A phenylalanine sits in a loop of the target, a DUF7480 domain-containing protein from Enterobacterales, near strands that mix hydrophobic and charged side chains. The starting minibinder meets this surface with two helices.

Target sequence: MSKYLSLLLPVFLSGCPMGDRFNLYPAQSKVVDGKVCVFFDDNEIVRNESILKIAIWKQGGDDYVYEKSYAYSPLALEAGKCVPGIGEFNFIAGEGYTVLVKTPLNSYRAGFSVWKKGEGIVLKPN

Starting binder: SLKKMINFILFLKYLSSLRKNLRRLIKKAKSKSKRKEILLIIKREIKDILKETGGVDDPIMISKAEEVYEELKRLVNQ

Predicted starting complex, target first:
Amino acid sequence: MSKYLSLLLPVFLSGCPMGDRFNLYPAQSKVVDGKVCVFFDDNEIVRNESILKIAIWKQGGDDYVYEKSYAYSPLALEAGKCVPGIGEFNFIAGEGYTVLVKTPLNSYRAGFSVWKKGEGIVLKPN
Amino acid sequence: SLKKMINFILFLKYLSSLRKNLRRLIKKAKSKSKRKEILLIIKREIKDILKETGGVDDPIMISKAEEVYEELKRLVNQ
Repeated sequence: MSKYLSLLLPVFLSGCPMGDRFNLYPAQSKVVDGKVCVFFDDNEIVRNESILKIAIWKQGGDDYVYEKSYAYSPLALEAGKCVPGIGEFNFIAGEGYTVLVKTPLNSYRAGFSVWKKGEGIVLKPN
Repeated sequence: SLKKMINFILFLKYLSSLRKNLRRLIKKAKSKSKRKEILLIIKREIKDILKETGGVDDPIMISKAEEVYEELKRLVNQ
């Protein structure tokens, strides 16, 4: 009987205009000036969004290795430009990472492994 | 109170959305590493939902959140 009570509650929320922040969309990654750059294509879903949090997971690990909130000073999310602050993180060659960029409406994920190439690095998306 | 009721409704909405979207992502995941990553995302998002809706000290909200977490954990481990 309790499952019928739970079903009634979602009906009240069906018309709510609040965004679905639990969707996880792709973000892109590349190397710019020897540093990791997470960026977005010129698509409609990034227009006028603000970055509230950046988190970095080391693949295979159990928690964030980096987490920073921008709730009091949101960063502009601009298509085609590197997300600020990610290039300063010390990405280690031979490791895989996942970067999460969270906005009020969406979450964006870029996954990659880091490979040494000469004196610099290259990324292999995953 | 009205605030408590609004927060509980938001909690159920957020938890339902999380369950739905992350079930989809679990089904798409091809590797153990990606499945483990999805589970870590779920764990952190549930913690955030409880914090935002005032549920960190509410046994009913905690129990419902744990129920969803355990459901998704089982799917990750299949």

That phenylalanine is the target's Phe22. Binder helix 1 lies along its loop, while helix 2 also crosses the strands. Each variant below is made from, and compared with, the best design so far, and every mutation is in the binder. All structures and changes in binding are predictions, and none has been measured.

Problem: Rate Leu18 to Asp, Glu37 to Gln and Glu52 to Gln, together, as positive, negative or null for affinity.

Solution: Strongly negative, by prediction. In the starting binder, Leu18 rests against target Phe22, while Glu37 and Glu52 form salt bridges with target Arg109 and Arg21, respectively. The variant has no reliable bound structure. Putting a charge beside an aromatic ring while neutralizing two paired acids is a plausible cause. The starting design stays.

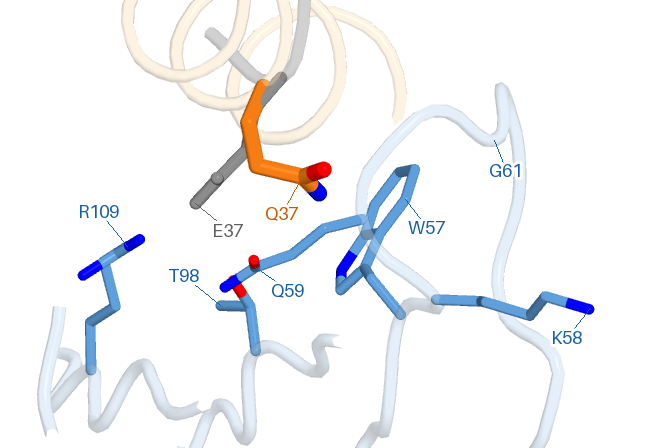
Binder Glu37 to Gln, with the old side chain gray, the new one orange, and target residues including Trp57, Thr98 and Arg109 blue. Throughout, dashed lines are the polar contacts of just the one model drawn; some don't hold up in repeat predictions, and the text doesn't count them.

Problem: Will the target be bound less tightly after Ile9 to Trp?

Solution: No, about equally tightly, as modelled. Neither side chain at this helix 1 position makes a lasting contact with the target, so the larger ring probably has little to offer. Binder Lys36 loses its salt bridge to target Asp62 at no evident cost. The mutation is not kept.

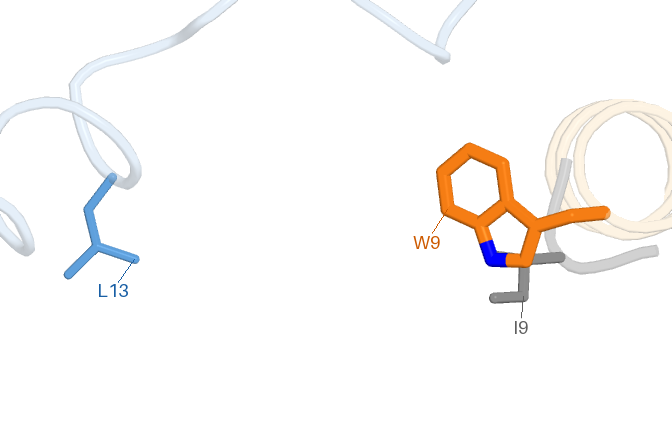
Binder Ile9 to Trp, shown with target Leu13.

Problem: What's the effect on binding of Arg24 to Met, Lys34 to His and Ile41 to Asn?

Solution: Negative, by prediction. Binder Arg24 and Lys34 only graze the target, whereas Ile41 sits against target Leu100. A polar asparagine would suit that hydrophobic partner poorly, but the variant cannot be placed with confidence and no mutation is isolated. The starting design remains the best so far.

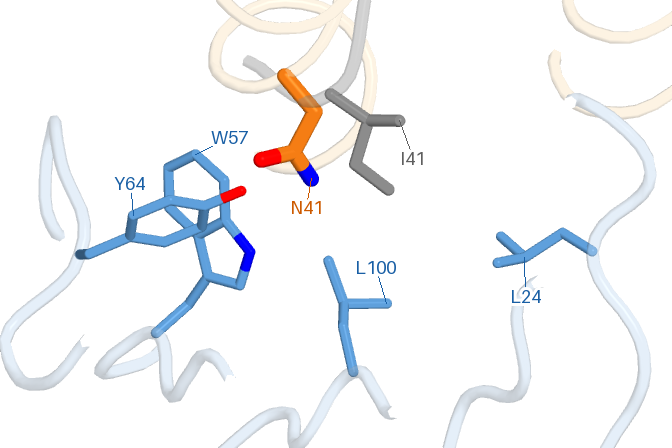
Binder Ile41 to Asn, overlaid on the earlier pose, with target Leu24, Trp57, Tyr64 and Leu100.

Problem: Rate Arg44 to Asp as positive, negative or null for affinity.

Solution: Positive, according to the prediction. On helix 2, the binder's arginine pairs with target Asp63 and Glu67. Aspartate pairs instead with target Lys53 and Lys102, and adds a hydrogen bond to the existing packing against target Tyr64. This patch offers both charges, and engaging its lysines apparently outweighs sitting near the acidic target Glu67. The variant becomes the best design so far.

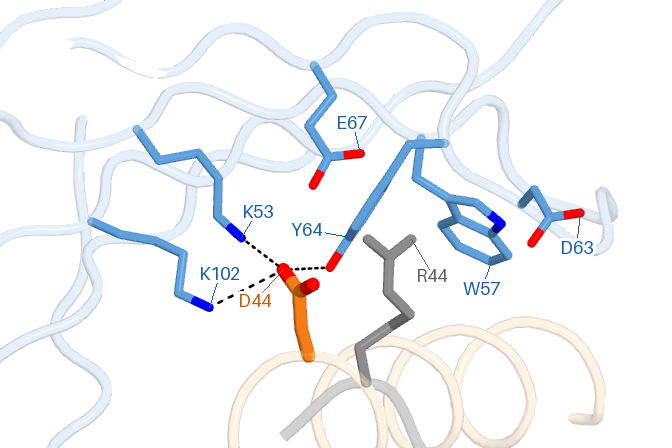
Binder Arg44 to Asp among target Lys53, Asp63, Tyr64, Glu67 and Lys102.

Problem: Will the target be bound less tightly after Tyr14 to Glu, Asn21 to Tyr and Glu45 to Gln?

Solution: Yes, far less tightly, by prediction. Beforehand, binder Tyr14 lies against target Arg21, binder Asn21 hydrogen-bonds to the target loop's backbone, and binder Glu45 pairs with target Arg21 and Lys102. No dependable pose emerges afterward. Tyrosine may be too bulky to replace the small amide, and glutamine cannot form salt bridges. All three mutations are dropped.

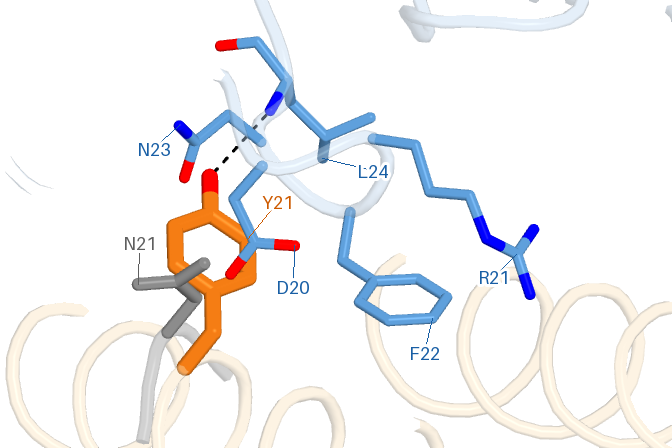
Binder Asn21 to Tyr beside target Asp20, Arg21, Phe22 and Asn23.

Problem: How do Lys43 to His, Asp44 to Met and Asp48 to Gly affect binding?

Solution: Negatively, as modelled. Both binder aspartates form salt bridges with target Lys53 and Lys102. Methionine substitutes packing against target Tyr64 and Leu100, while glycine makes no stable contact. Binder position 43 has none before or after. Hydrophobic packing seems not to repay the loss of both acids, and the variant is set aside.

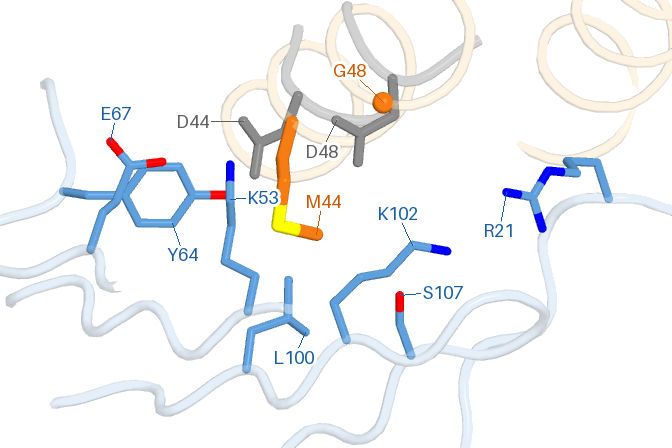
Binder Asp44 to Met and Asp48 to Gly, with target Lys53, Tyr64, Leu100 and Lys102.

Problem: Rate Ser33 to Asn as positive, negative or null for affinity.

Solution: Roughly null, by prediction. The serine on helix 2 only brushes the target. The longer asparagine reaches target Trp57 and Gln59, hydrogen-bonding to the latter and to the backbone of target Gly60. These bonds may merely replace ones made with water. The binder keeps Ser33.

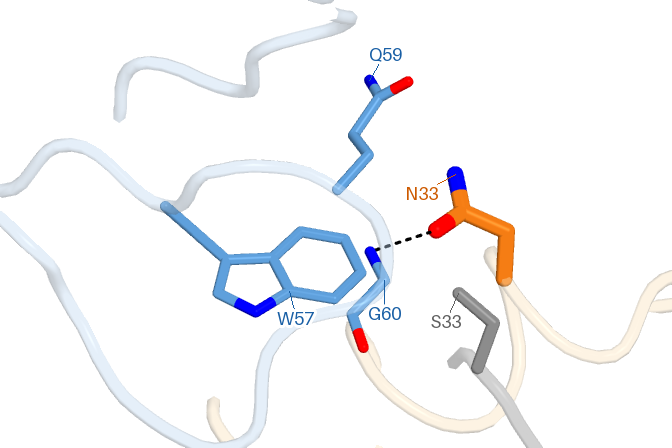
Binder Ser33 to Asn near target Trp57, Gln59 and Gly60.

Problem: Will the target be bound less tightly after Leu10 to Arg?

Solution: No, predicted binding is about the same. The leucine on helix 1 touches target Met18, and arginine finds no steady partner, which suggests that this hydrophobic contact contributes little. The mutation is not carried forward.

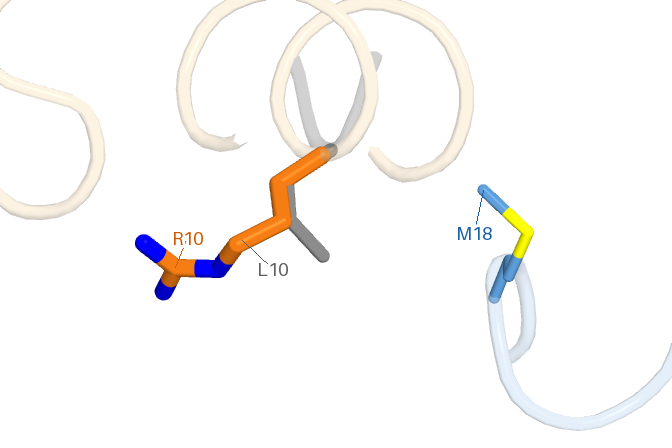
Binder Leu10 to Arg, shown with target Met18.

Problem: What's the effect of Glu45 to Asp on binding?

Solution: Positive, as computed. The shorter acid keeps its salt bridge with target Lys102 and its contact with target Phe22, but gives up target Arg21. Around it, binder Tyr14 and Ile49 gain packing on target Phe22 as binder Leu22 loses it, and binder Ile41 reaches target Leu24. The benefit may come from this resettling. Asp45 joins Asp44 in the best design so far.

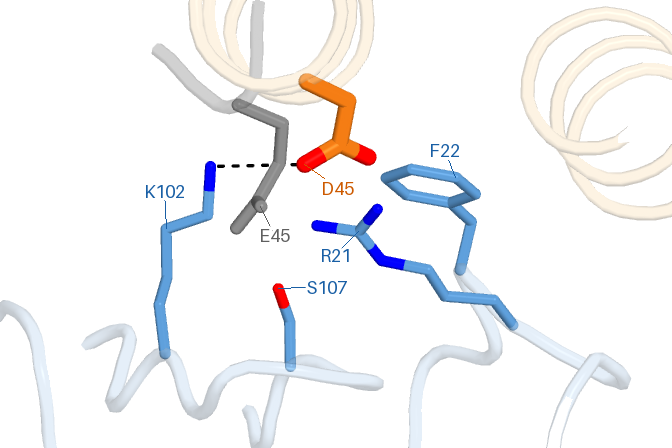
Binder Glu45 to Asp, with target Arg21, Phe22 and Lys102.

Problem: Rate the combination of Ser17 to Trp, Asn21 to Glu and Leu40 to Val for affinity: positive, negative or null?

Solution: Negative, and by a wide predicted margin. Binder Ser17 and Asn21 hydrogen-bond to the backbone of target Arg21, and the asparagine also bonds to target Asp20 and Asn23. Tryptophan instead leans on target Gly19 and Phe22, glutamate loses steady contact, and the binder shifts. Valine still touches target Trp57 and Tyr64. Losing the hydrogen bonds to the loop is a likely cause, though not an isolated one. Nothing is kept.

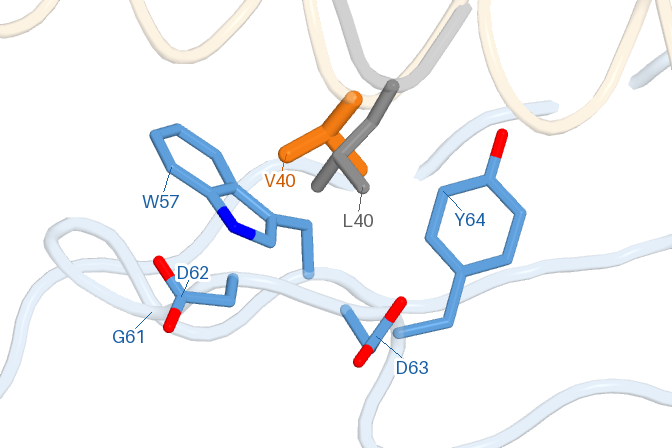
Binder Leu40 to Val, with target Trp57, Asp62, Asp63 and Tyr64.

Problem: Will the target be bound less tightly after Leu40 to Asp?

Solution: Yes, less tightly, by prediction. The leucine on helix 2 fits against target Trp57, Asp62, Asp63 and Tyr64, and aspartate retains only the tryptophan. Binder Lys36 and Glu37 also lose their packing on that ring. A site built from aromatic and acidic residues probably disfavors another negative charge. The mutation is discarded.

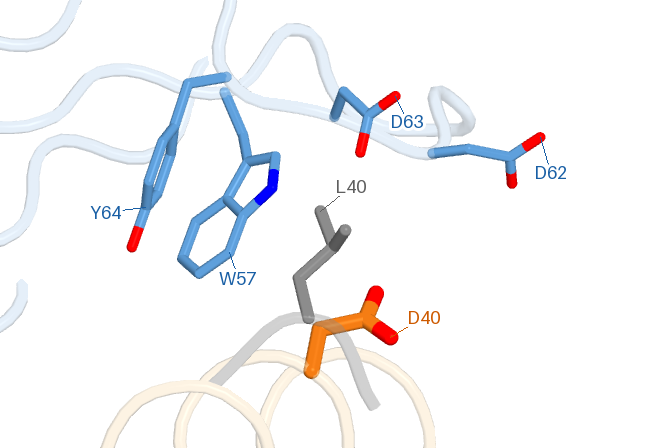
Binder Leu40 to Asp among target Trp57, Asp62, Asp63 and Tyr64.

Problem: What does Ile49 to Phe do to binding?

Solution: Weakens it, as modelled. The isoleucine on helix 2 contacts target Phe22, whereas phenylalanine lies against target Met18 and Arg21. Binder Ile41 and Ile42 gain contact with target Phe22, but binder Tyr14 loses it, and binder Asn21 switches backbone partners. The larger ring may disturb the fit around the loop. The binder keeps Ile49.

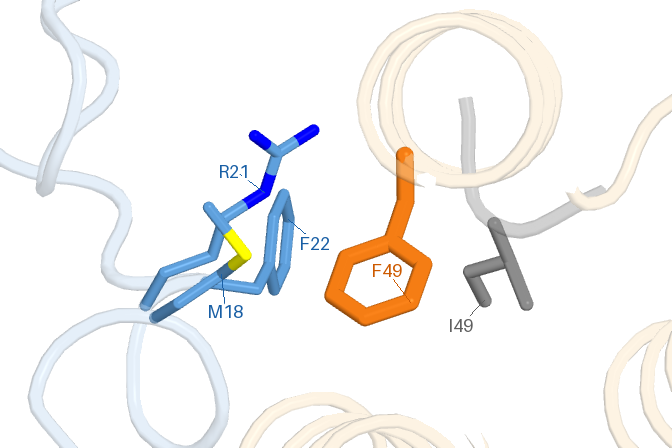
Binder Ile49 to Phe beside target Met18, Arg21 and Phe22.

Problem: Rate Leu22 to Ala, Lys34 to Arg and Leu40 to Val, together, as positive, negative or null for affinity.

Solution: Positive, by prediction. Binder Ala22 settles against target Phe22, which the leucine only skimmed. Binder Arg34 adds a hydrogen bond to the backbone of target Asn126, though it remains near the like charge of target Arg109. Binder Val40 keeps the partners that Leu40 had. Smaller side chains may allow a closer fit, but the credit belongs to the set, and all three mutations enter the best design so far.

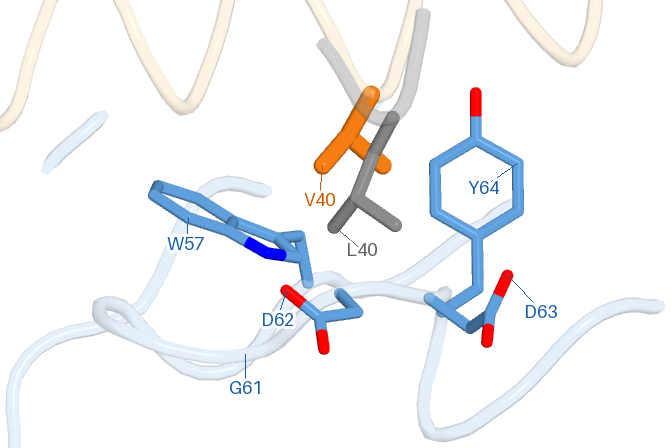
Binder Leu40 to Val, with target Trp57, Gly61, Asp62, Asp63 and Tyr64.

Problem: Will the target be bound less tightly after Leu18 to Phe, Ser33 to Asn and Asp45 to Glu?

Solution: No, about as tightly, in the computed complex. Binder Phe18 touches target Arg21 and Phe22, as leucine did. Binder Asn33 reaches target Gln59, and binder Glu45 recovers the salt bridge with target Arg21. The contacts do not explain why these additions bring no net gain. The variant is not adopted.

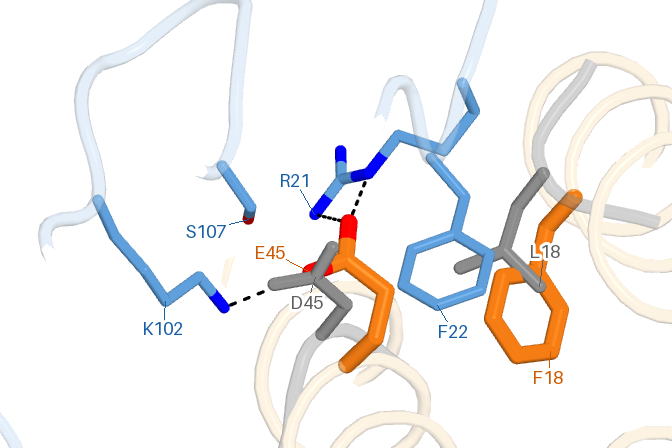
Binder Asp45 to Glu and Leu18 to Phe, with target Arg21, Phe22 and Lys102.

Problem: What's the effect on binding of Leu25 to Gln, Ser33 to Asn and Asp45 to Glu?

Solution: Positive, as predicted. Binder Gln25 stays against target Phe22 but releases target Leu24. Binder Asn33 meets target Trp57 and hydrogen-bonds to target Gln59. Binder Glu45 pairs with both Arg21 and Lys102 of the target, while binder Asp44 lets go of that lysine. The preceding variant shares two of these mutations, so the difference lies in gaining Gln25, keeping Leu18, or both. This becomes the best design so far.

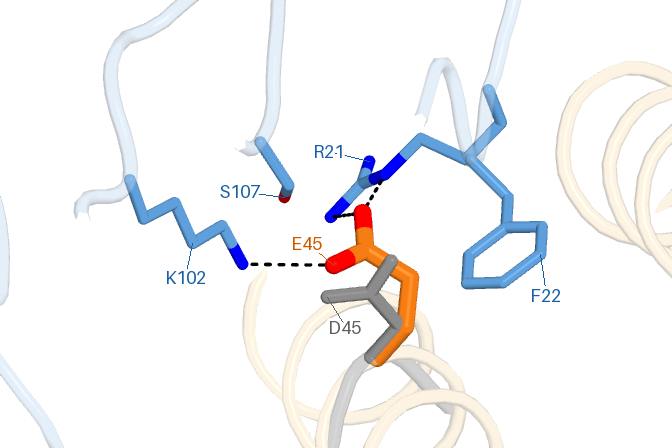
Binder Asp45 to Glu near target Arg21, Phe22, Lys102 and Ser107.

Problem: Rate Glu37 to Asp, Ile41 to Val and Glu45 to Arg, together, as positive, negative or null for affinity.

Solution: Strongly negative, as modelled. Binder Asp37 still pairs with target Arg109 but no longer reaches target Trp57 or Thr98, and binder Val41 loses target Leu100. Binder Arg45 turns to target Asp20 in place of target Arg21 and Lys102, and the pose moves. Shortening two side chains and reversing a charge probably unseats helix 2. None of the mutations is kept.

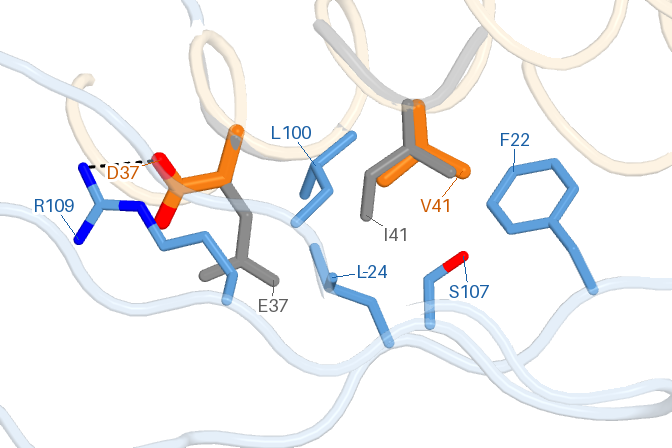
Binder Ile41 to Val and Glu37 to Asp, with the old binder overlaid on the new pose, near target Phe22, Leu24, Leu100 and Arg109.

Problem: Will the target be bound less tightly after Lys36 to His, Glu37 to Lys and Ile41 to Leu?

Solution: Yes, much less tightly, by prediction. Beforehand, binder Lys36 pairs with target Asp62, binder Glu37 pairs with target Arg109, and binder Ile41 nestles among target Phe22, Leu24 and Leu100. The variant gives no trustworthy pose. Lysine facing the target's arginine could be repelled, although the other mutations may also matter. The best design so far is unchanged.

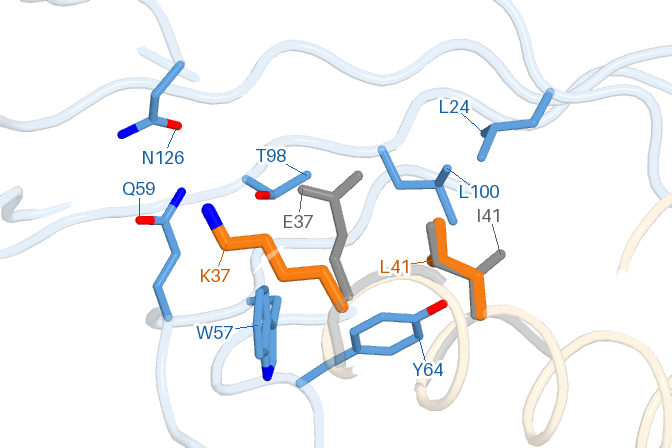
Binder Ile41 to Leu and Glu37 to Lys, overlaid on the earlier pose, with target Leu24, Trp57, Thr98 and Leu100.

Problem: What's the effect on binding of Tyr14 to Arg, Ser17 to Asp and Ile42 to Val?

Solution: Negative, with a large predicted loss. Binder Ser17 hydrogen-bonds to target Asp20 and to the backbone of target Gly19 and Arg21. Aspartate hardly touches target Asp20, perhaps because the acids repel. Binder Arg14 only grazes target Gly19, where tyrosine packed, and binder Val42 loses the isoleucine's contact with target Phe22. Any of these could contribute, and the variant is dropped.

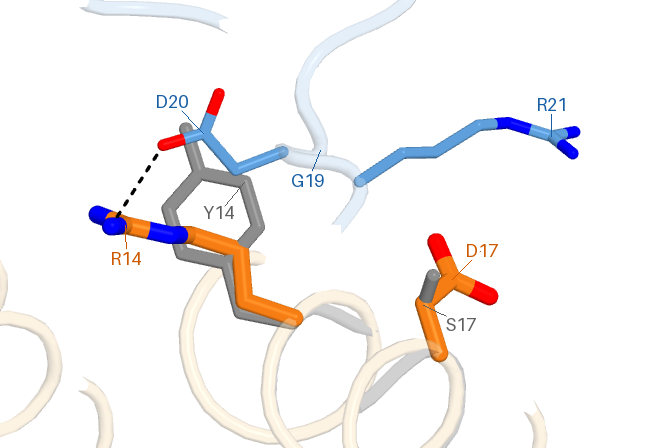
Binder Tyr14 to Arg and Ser17 to Asp, with the old binder overlaid on the new pose, beside target Gly19, Asp20 and Arg21.

The best design overall carries Leu22 to Ala, Leu25 to Gln, Ser33 to Asn, Lys34 to Arg, Leu40 to Val and Arg44 to Asp, with position 45 back at glutamate. Its interface is modelled with confidence, and its predicted binding is far better than that of the starting design.

Final binder: SLKKMINFILFLKYLSSLRKNARRQIKKAKSKNRRKEILVIIKDEIKDILKETGGVDDPIMISKAEEVYEELKRLVNQ

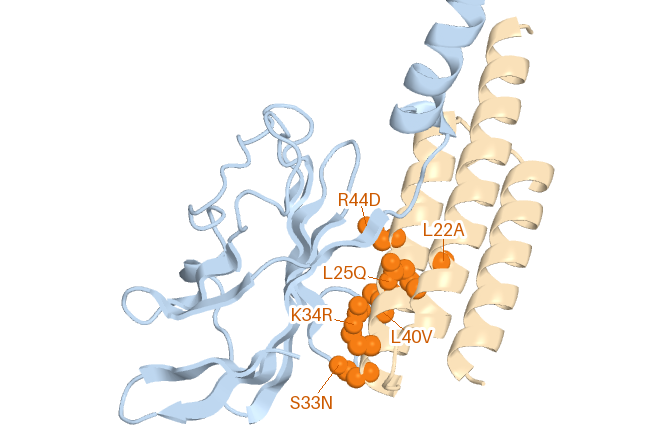
The whole final complex, with the target pale blue, the binder pale orange, and side chains that differ from the start as orange spheres.

Along the target's loop, the predictions favor small, neutral hydrogen-bonding side chains, as at binder Ser17 and Asn21. Around target Phe22 they favor nonpolar packing, supplied by binder Leu18, Ala22, Ile38, Ile41 and Ile42, with binder Ile49 nearby. Binder position 40 suits a hydrophobic residue such as valine or leucine against target Trp57 and Tyr64.

On helix 2, the predictions favor acids facing the target's basic residues: binder Glu37 toward target Arg109, and binder Asp44, Glu45, Asp48 and Glu52 toward target Lys53, Lys102 and Arg21. Either acid can serve at position 45, apparently depending on the surrounding sequence, while the mutations tried at binder positions 9 and 10 matter little.

Single mutations argue against arginine at binder position 44, aspartate at 40 and phenylalanine at 49. With less certainty, because the evidence comes from combinations, the predictions also disfavor bulky or acidic residues at 17 and 21, positive charges at 37 and 45, and polar replacements at 18 and 41.